# Reading a minibinder interface with a palm pathogenesis-related protein

The target is a pathogenesis-related protein 1B-like from the palm family, Arecaceae. Its binding site centres on an exposed strand, flanked by loops and helices.

Target sequence: MGFSKLGLALAAISAICLSFTNPSVAQNSPEDYLRPHNDARRAVGARVPPMRWDTTLERYALNYANQRARDCRLIHSGGRYGENLYMSSPSIATAARAVGAWVDERRFYNYRSNTCARGKVCGHYTQVVWRESVRVGCARVRCNNGNYFIICSYNPPGNISGRRPYLSDAEEALEAQEAAEVAEGAHALSSE

Starting binder, 63 residues: MMEKYNITEERFEKIFGYKPKNLKIRLLPVSDKKAILIVEWDLDDKPQKSAIILDGDLYYFIV

Co-folded model of the target and the binder:
């Protein structure tokens, strides 16, 4: 019998383990990051367009993640991009878990006042749903200590002081009307 | 201090990867196994604020 019950069980266990415990390859593709970002943006409304993957940001994120692999310290890169960081124990080091952790801050964010609940943090969520941040690139590395480091970089950067992550429908319509009036005025002047 | 969340200095240094300066911790229990730690600390004389999520032996940290 070429396949014994033990040999079949080992093959099945190996296939199941690879399906359930393959974090080095699975759950880290561009789509695995984009989908939860864009789900959160869609949940805000049509006024927050989807992000697109950017290979320049991906390369930046990977280069920085590789620098952090030695110590796994969750320290911002200090560059010109927006940035969200996530570090975890291995079994939860997935794109969905990282983006989900950032988006979960939504429950503490008050749009009307543009504030975060007392004692809470909201800046990771506001970056995810930042209307103008339409490009994203992310990377994951395994650190020397066995933990995983995940970074997403955003361009343009969000979380500009004093600004909301997105406008209400009414505010967006007003901005569009004002822009149209300026463009009409400029056109009239140039036709003189 | 909540021993059921396994909050020790050793585990905390592993999560941070270094010994943070002026660390302040506020514990927010979620369930018997889950807790949120709101953390404030100084990095290069700049104030930092974030959260650590504990779920039994699993953890994640966002910045």

The binder's fourth strand pairs with the target's backbone from Leu85 to Ser89. On either side lie two target loops, Arg73 to His76 and Arg118 to Val121. All structures here are modelled, and all effects on binding are predicted from them rather than measured. Each variant is compared with the parent, meaning the best design so far.

## The pairing strand and neighbouring loops

Q: With tyrosine in place of Val63, does the binder still hold onto the target as well as before?

A: No, it is predicted to hold on far less well. Val63 ends the binder's fourth strand, nestling against target Leu74, His76 and Leu85 while its backbone bonds to Leu85 and His124. With tyrosine, no reliable complex emerges. The large ring probably cannot fit where valine sits.

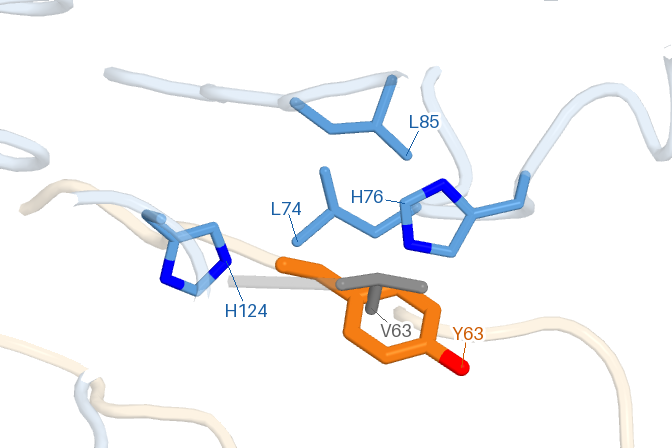
Tyrosine (orange) in place of Val63 (gray), with target Leu74, His76, Leu85 and His124 (blue). In every panel, a dashed line is a polar contact in that particular model; only those that persist from model to model count as bonds in the text.

Q: Does lysine in place of Leu58 improve binding?

A: No, the prediction is roughly neutral, and leucine stays. Both residues lean from the fourth strand onto target Ile92, so lysine's long hydrocarbon stem may stand in for leucine. Elsewhere, binder Arg26 no longer sits close to the similarly charged target Lys120, with no evident benefit.

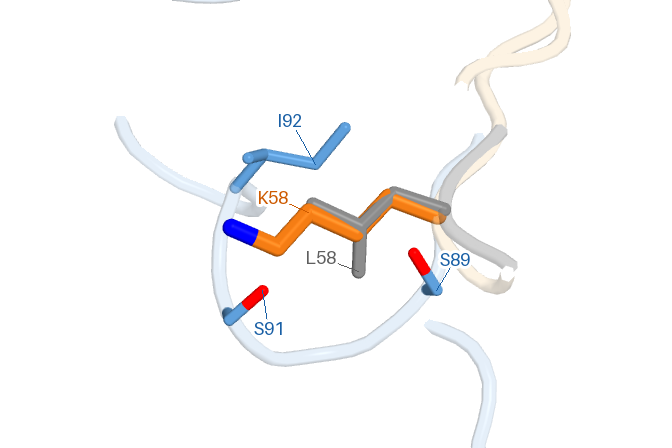
Lysine in place of Leu58, with target Ser89, Ser91 and Ile92.

Q: Suppose phenylalanine stood in place of Tyr18. Would this become a poorer binder?

A: Yes, a far poorer one by prediction. Tyr18, in a binder loop, rests against target Arg73. Phenylalanine keeps the ring and lacks only the hydroxyl, yet the binder can no longer be placed with confidence. That polar group may suit the arginine's surroundings or steady the loop, but the contacts do not settle it.

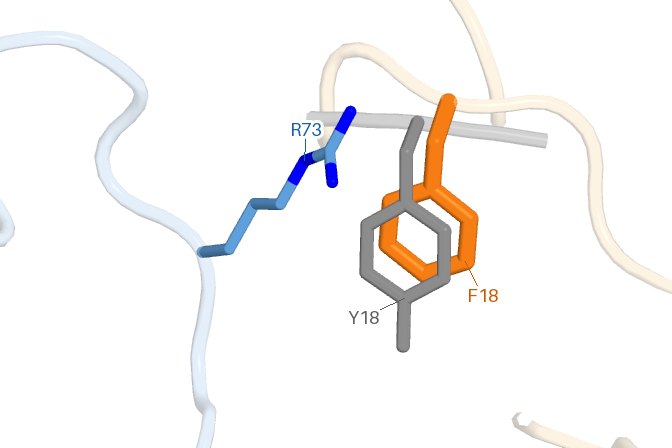
Phenylalanine in place of Tyr18, with target Arg73.

## The third strand

Q: With leucine in place of Lys49, does the binder keep its hold?

A: No, its computed hold is far weaker. Lys49, on the binder's third strand, lies against target Val121. Leucine might seem a natural partner for valine, but this variant finds no convincing position on the target. Lysine's reach or charge may matter.

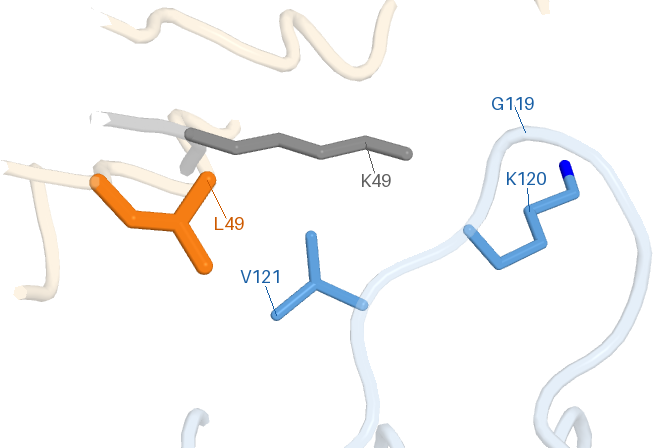
Leucine in place of Lys49, with target Gly119, Lys120 and Val121.

Q: Does histidine in place of Lys49 improve binding?

A: No, it makes predicted binding far worse, leaving no dependable picture of the contact with target Val121. Histidine is polar, but like leucine it is shorter than lysine, bulkier near the backbone and usually uncharged. Both results suggest a preference for a long, flexible, positive side chain.

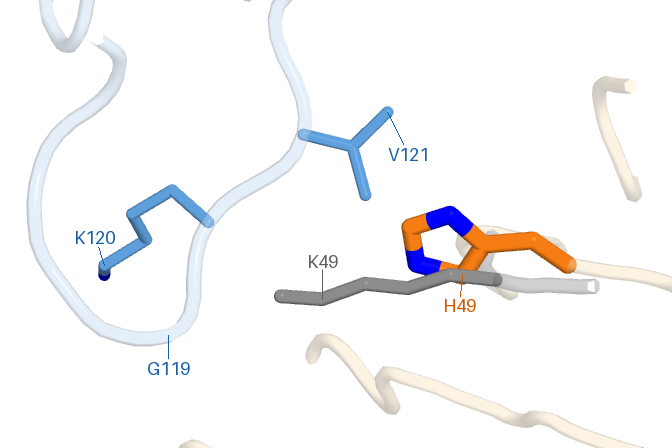
Histidine in place of Lys49, with target Gly119, Lys120 and Val121.

## Along the fourth strand

Q: Suppose aspartate stood in place of Tyr60. Would the binder be poorer for it?

A: Yes, it is predicted to be far poorer. Binder Tyr60 spreads across target Tyr86, Ser88, Ile92 and Ala101. With aspartate, the arrangement of the complex becomes uncertain. This short side chain probably gives up the ring's packing and brings a charge that finds no partner.

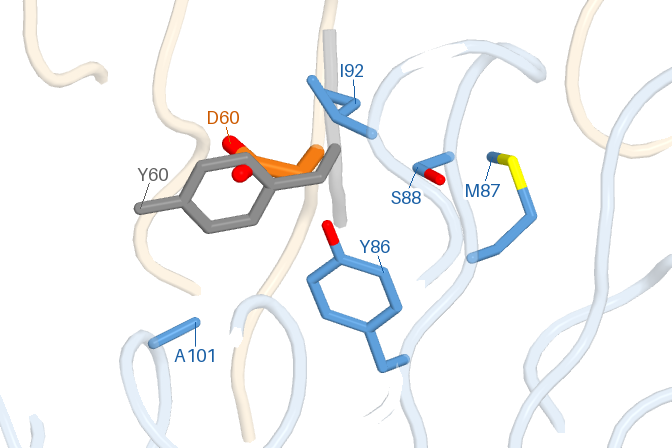
Aspartate in place of Tyr60, laid onto the parent's pose, with target Tyr86, Ser88, Ile92 and Ala101.

Q: With isoleucine in place of Val63, does the binder hold on as well as before?

A: No, its modelled hold is far weaker, and no trustworthy placement remains. Isoleucine adds just one carbon beside target Leu74, His76 and Leu85. Taken with the tyrosine result, this suggests a niche with little room to spare.

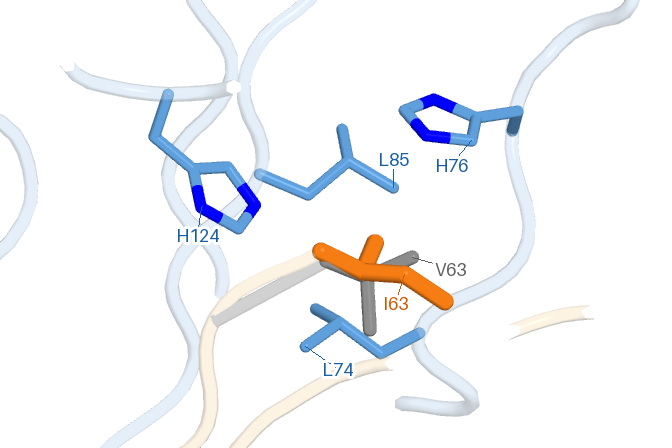
Isoleucine in place of Val63, with target Leu74, His76, Leu85 and His124.

Q: Does methionine in place of Phe61 improve binding?

A: No, it is predicted to be roughly neutral, so the starting design remains the parent. Binder Phe61 touches target Leu74 and Met87. Methionine keeps the Leu74 contact and the backbone hydrogen bond to Met87, but loses the packing against Met87. Binder Gly17 and Arg26 also lose their bonds to target Arg73 and Gly119, perhaps offset as Arg26 moves clear of target Lys120.

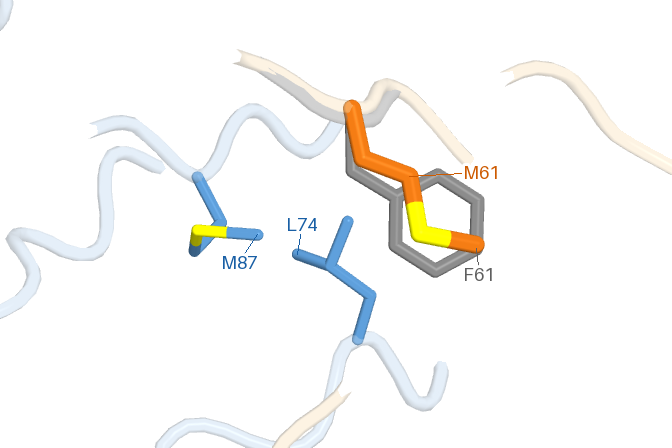
Methionine in place of Phe61, with target Leu74 and Met87.

Q: Suppose glutamate stood in place of Tyr60. Would this become a poorer binder?

A: No, a far better one by prediction, and it becomes the parent. Glutamate gives up target Ser88 and Ala101 but still lies against Tyr86 and Ile92, adding a hydrogen bond to Tyr86 and a salt bridge with Arg97. Binder Ile15 and Tyr59 also gain contacts with target Met87 and Ser88, respectively. Aspartate carries the same charge, so the likely difference is reach: one more methylene lets the carboxylate meet its partners.

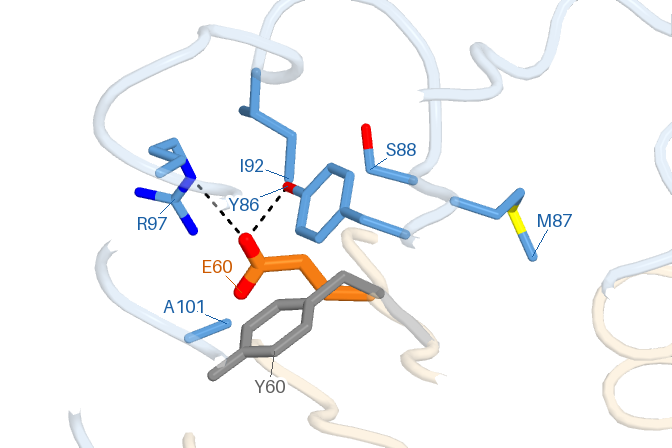
Glutamate in place of Tyr60, with target Tyr86, Ile92 and Arg97.

## The second strand

Q: With phenylalanine in place of Ile38, does the binder still hold on as well?

A: Yes, and it is predicted to hold on better, so the swap is carried forward. Ile38, on the binder's second strand, only grazes target Gly119. Phenylalanine reaches target Phe108 and Lys120, plausibly filling a gap between an aromatic ring and a lysine's hydrocarbon stem.

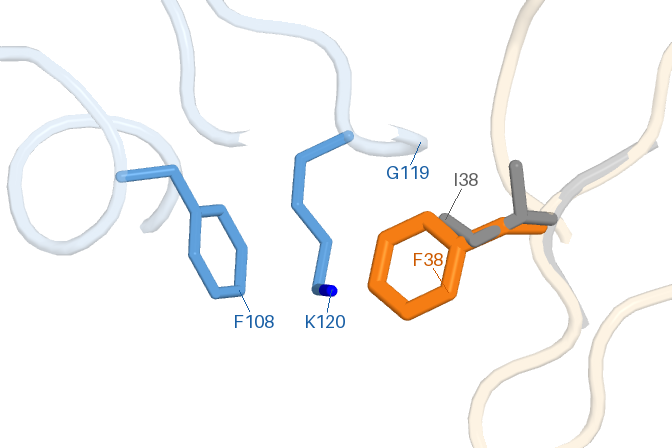
Phenylalanine in place of Ile38, with target Phe108, Gly119 and Lys120.

Q: Does valine in place of Ile36 improve binding?

A: No, the computed effect is roughly neutral, and isoleucine stays. On the same strand, Ile36 just brushes target Arg107, while valine makes no lasting target contact. There seems to be little here to lose.

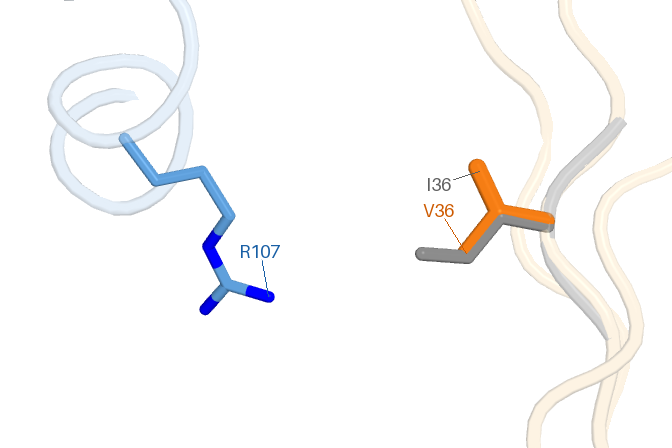
Valine in place of Ile36, with target Arg107.

## Around target Ile92

Q: Suppose isoleucine stood in place of Glu60. Would binding be poorer?

A: Yes, predicted binding is poorer, so glutamate stays. Isoleucine still meets target Tyr86 and Ile92, but it can form neither the hydrogen bond to Tyr86 nor the salt bridge with Arg97. Nearby, packing against target Ser89 passes from binder Tyr59 to Leu58. Glutamate's polar tip appears to supply something that hydrophobic contact alone cannot.

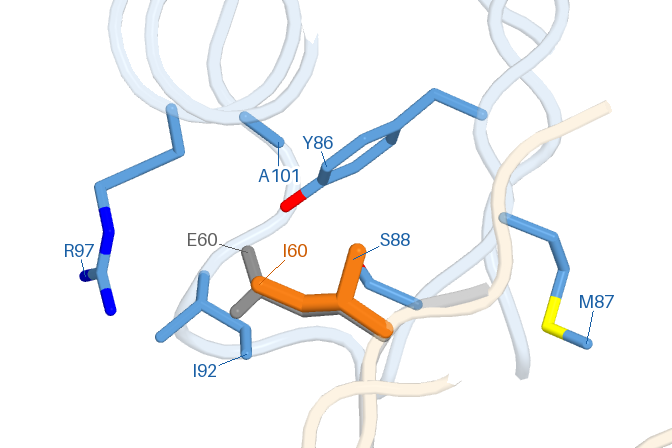
Isoleucine in place of Glu60, with target Tyr86, Ile92 and Arg97.

Q: With lysine in place of Leu58, now alongside binder Glu60 and Phe38, is the hold as good as before?

A: Yes, it is expected to be about as good, and the parent is unchanged. Lysine again takes over leucine's contact with target Ile92. Similar results in two backgrounds suggest that a carbon stem suffices here, with the charged tip probably left in water.

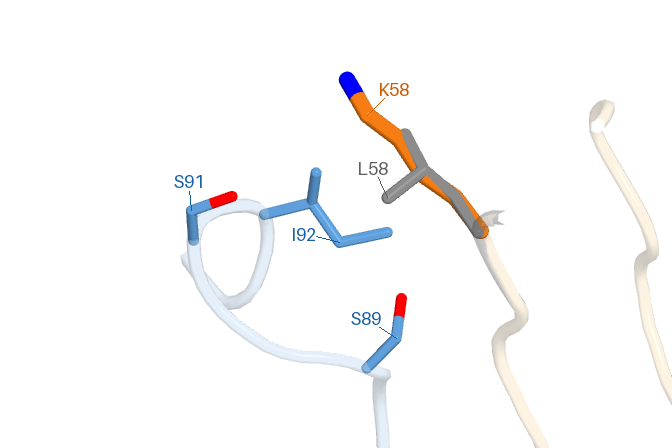
Lysine in place of Leu58, with target Ser89, Ser91 and Ile92.

## The flanks of the site

Q: Does tyrosine in place of Phe16 improve binding?

A: No, it makes predicted binding far worse. Phe16, in the binder's first helix, has only a glancing contact with target Arg73, yet adding a hydroxyl leaves no credible complex. The target contacts do not explain this, though the hydroxyl might disturb the binder's own packing.

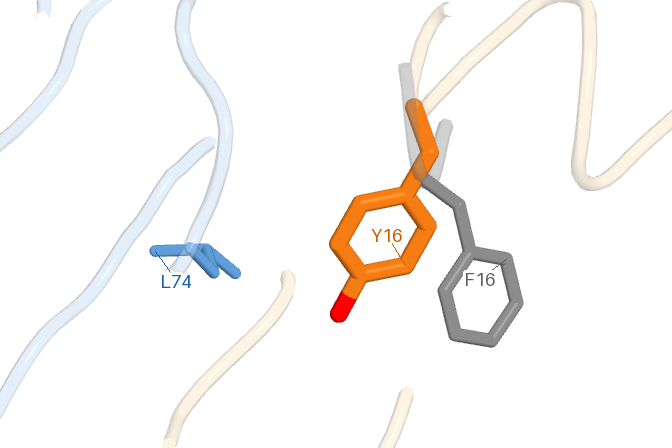
Tyrosine in place of Phe16, with target Leu74.

Q: Suppose asparagine stood in place of Arg26, and glycine in place of Ser50. Would this become a poorer binder?

A: No, it is predicted to be a better one, and both swaps are kept. Arg26, on the binder's first strand, holds a positive charge near target Lys120. Neutral asparagine instead rests on target Gly119 and hydrogen-bonds to its backbone. On the third strand, Ser50 skims target Val121 and His124, whereas glycine skims only Val121. Binder Phe38 also gains contact with Val121. Relief of charge repulsion is a plausible contribution, but neither swap is tested alone, so neither can take the credit.

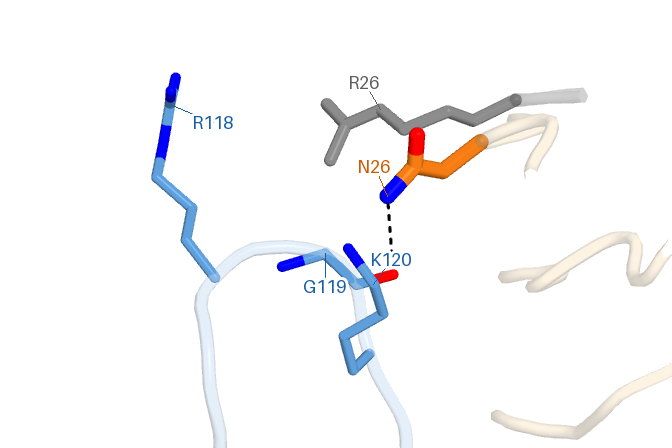
Asparagine in place of Arg26, with target Arg118, Gly119 and Lys120.

Q: With glutamine in place of Phe16 and valine in place of Phe61, does the binder hold on as well as before?

A: No, it is predicted to hold on less well, and both swaps are dropped. Glutamine retains the faint contact with target Arg73. Valine still touches target Leu74 and Met87 and keeps the backbone bond to Met87. The contacts therefore offer no explanation. Losing two rings may loosen packing within the binder or at the interface, and either swap could be responsible.

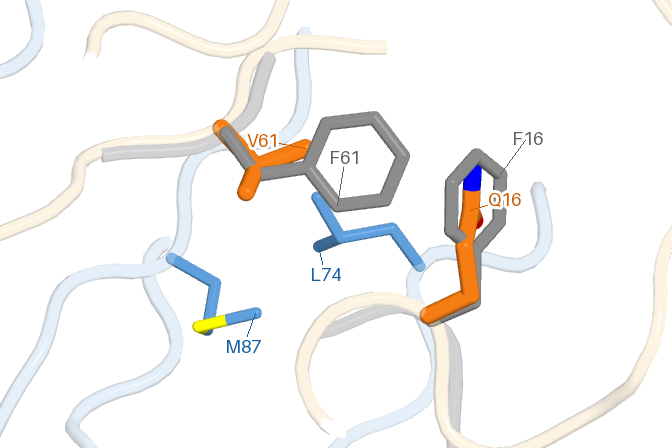
Valine in place of Phe61 and glutamine in place of Phe16, with target Leu74 and Met87.

## The whole interface

The best design carries asparagine in place of Arg26, phenylalanine in place of Ile38, glycine in place of Ser50 and glutamate in place of Tyr60. Its interface is modelled with confidence, and its predicted binding is far better than that of the start.

Final sequence: MMEKYNITEERFEKIFGYKPKNLKINLLPVSDKKAILFVEWDLDDKPQKGAIILDGDLYEFIV

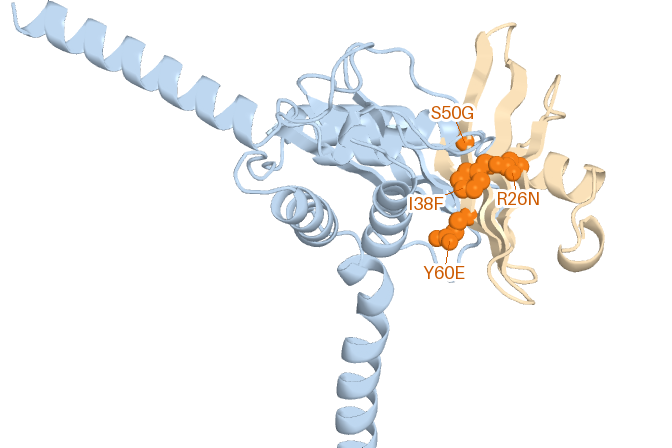
The final complex, with the target pale blue, the binder pale orange and the side chains that differ from the start as orange spheres.

What does this target want from a binder? The predictions favor a strand whose backbone pairs with target Ser89, Met87 and Leu85, here through binder Tyr59, Phe61 and Val63, while Ile62 lies among target Tyr86, Ala101, Trp102 and His124. Along that strand, they favor compact valine at 63, a sizeable hydrophobic residue such as phenylalanine or methionine at 61, and glutamate at 60, long enough to reach target Arg97. Position 58 accepts leucine or lysine.

Beside the strand, they favor phenylalanine at binder position 38, against target Phe108 and Lys120, and asparagine at 26 together with glycine at 50. They argue against enlarging binder Val63, shortening or neutralizing Glu60, and trading Lys49 for leucine or histidine. They also favor leaving binder Phe16 and Tyr18 alone, since one hydroxyl added or removed there sharply weakens predicted binding.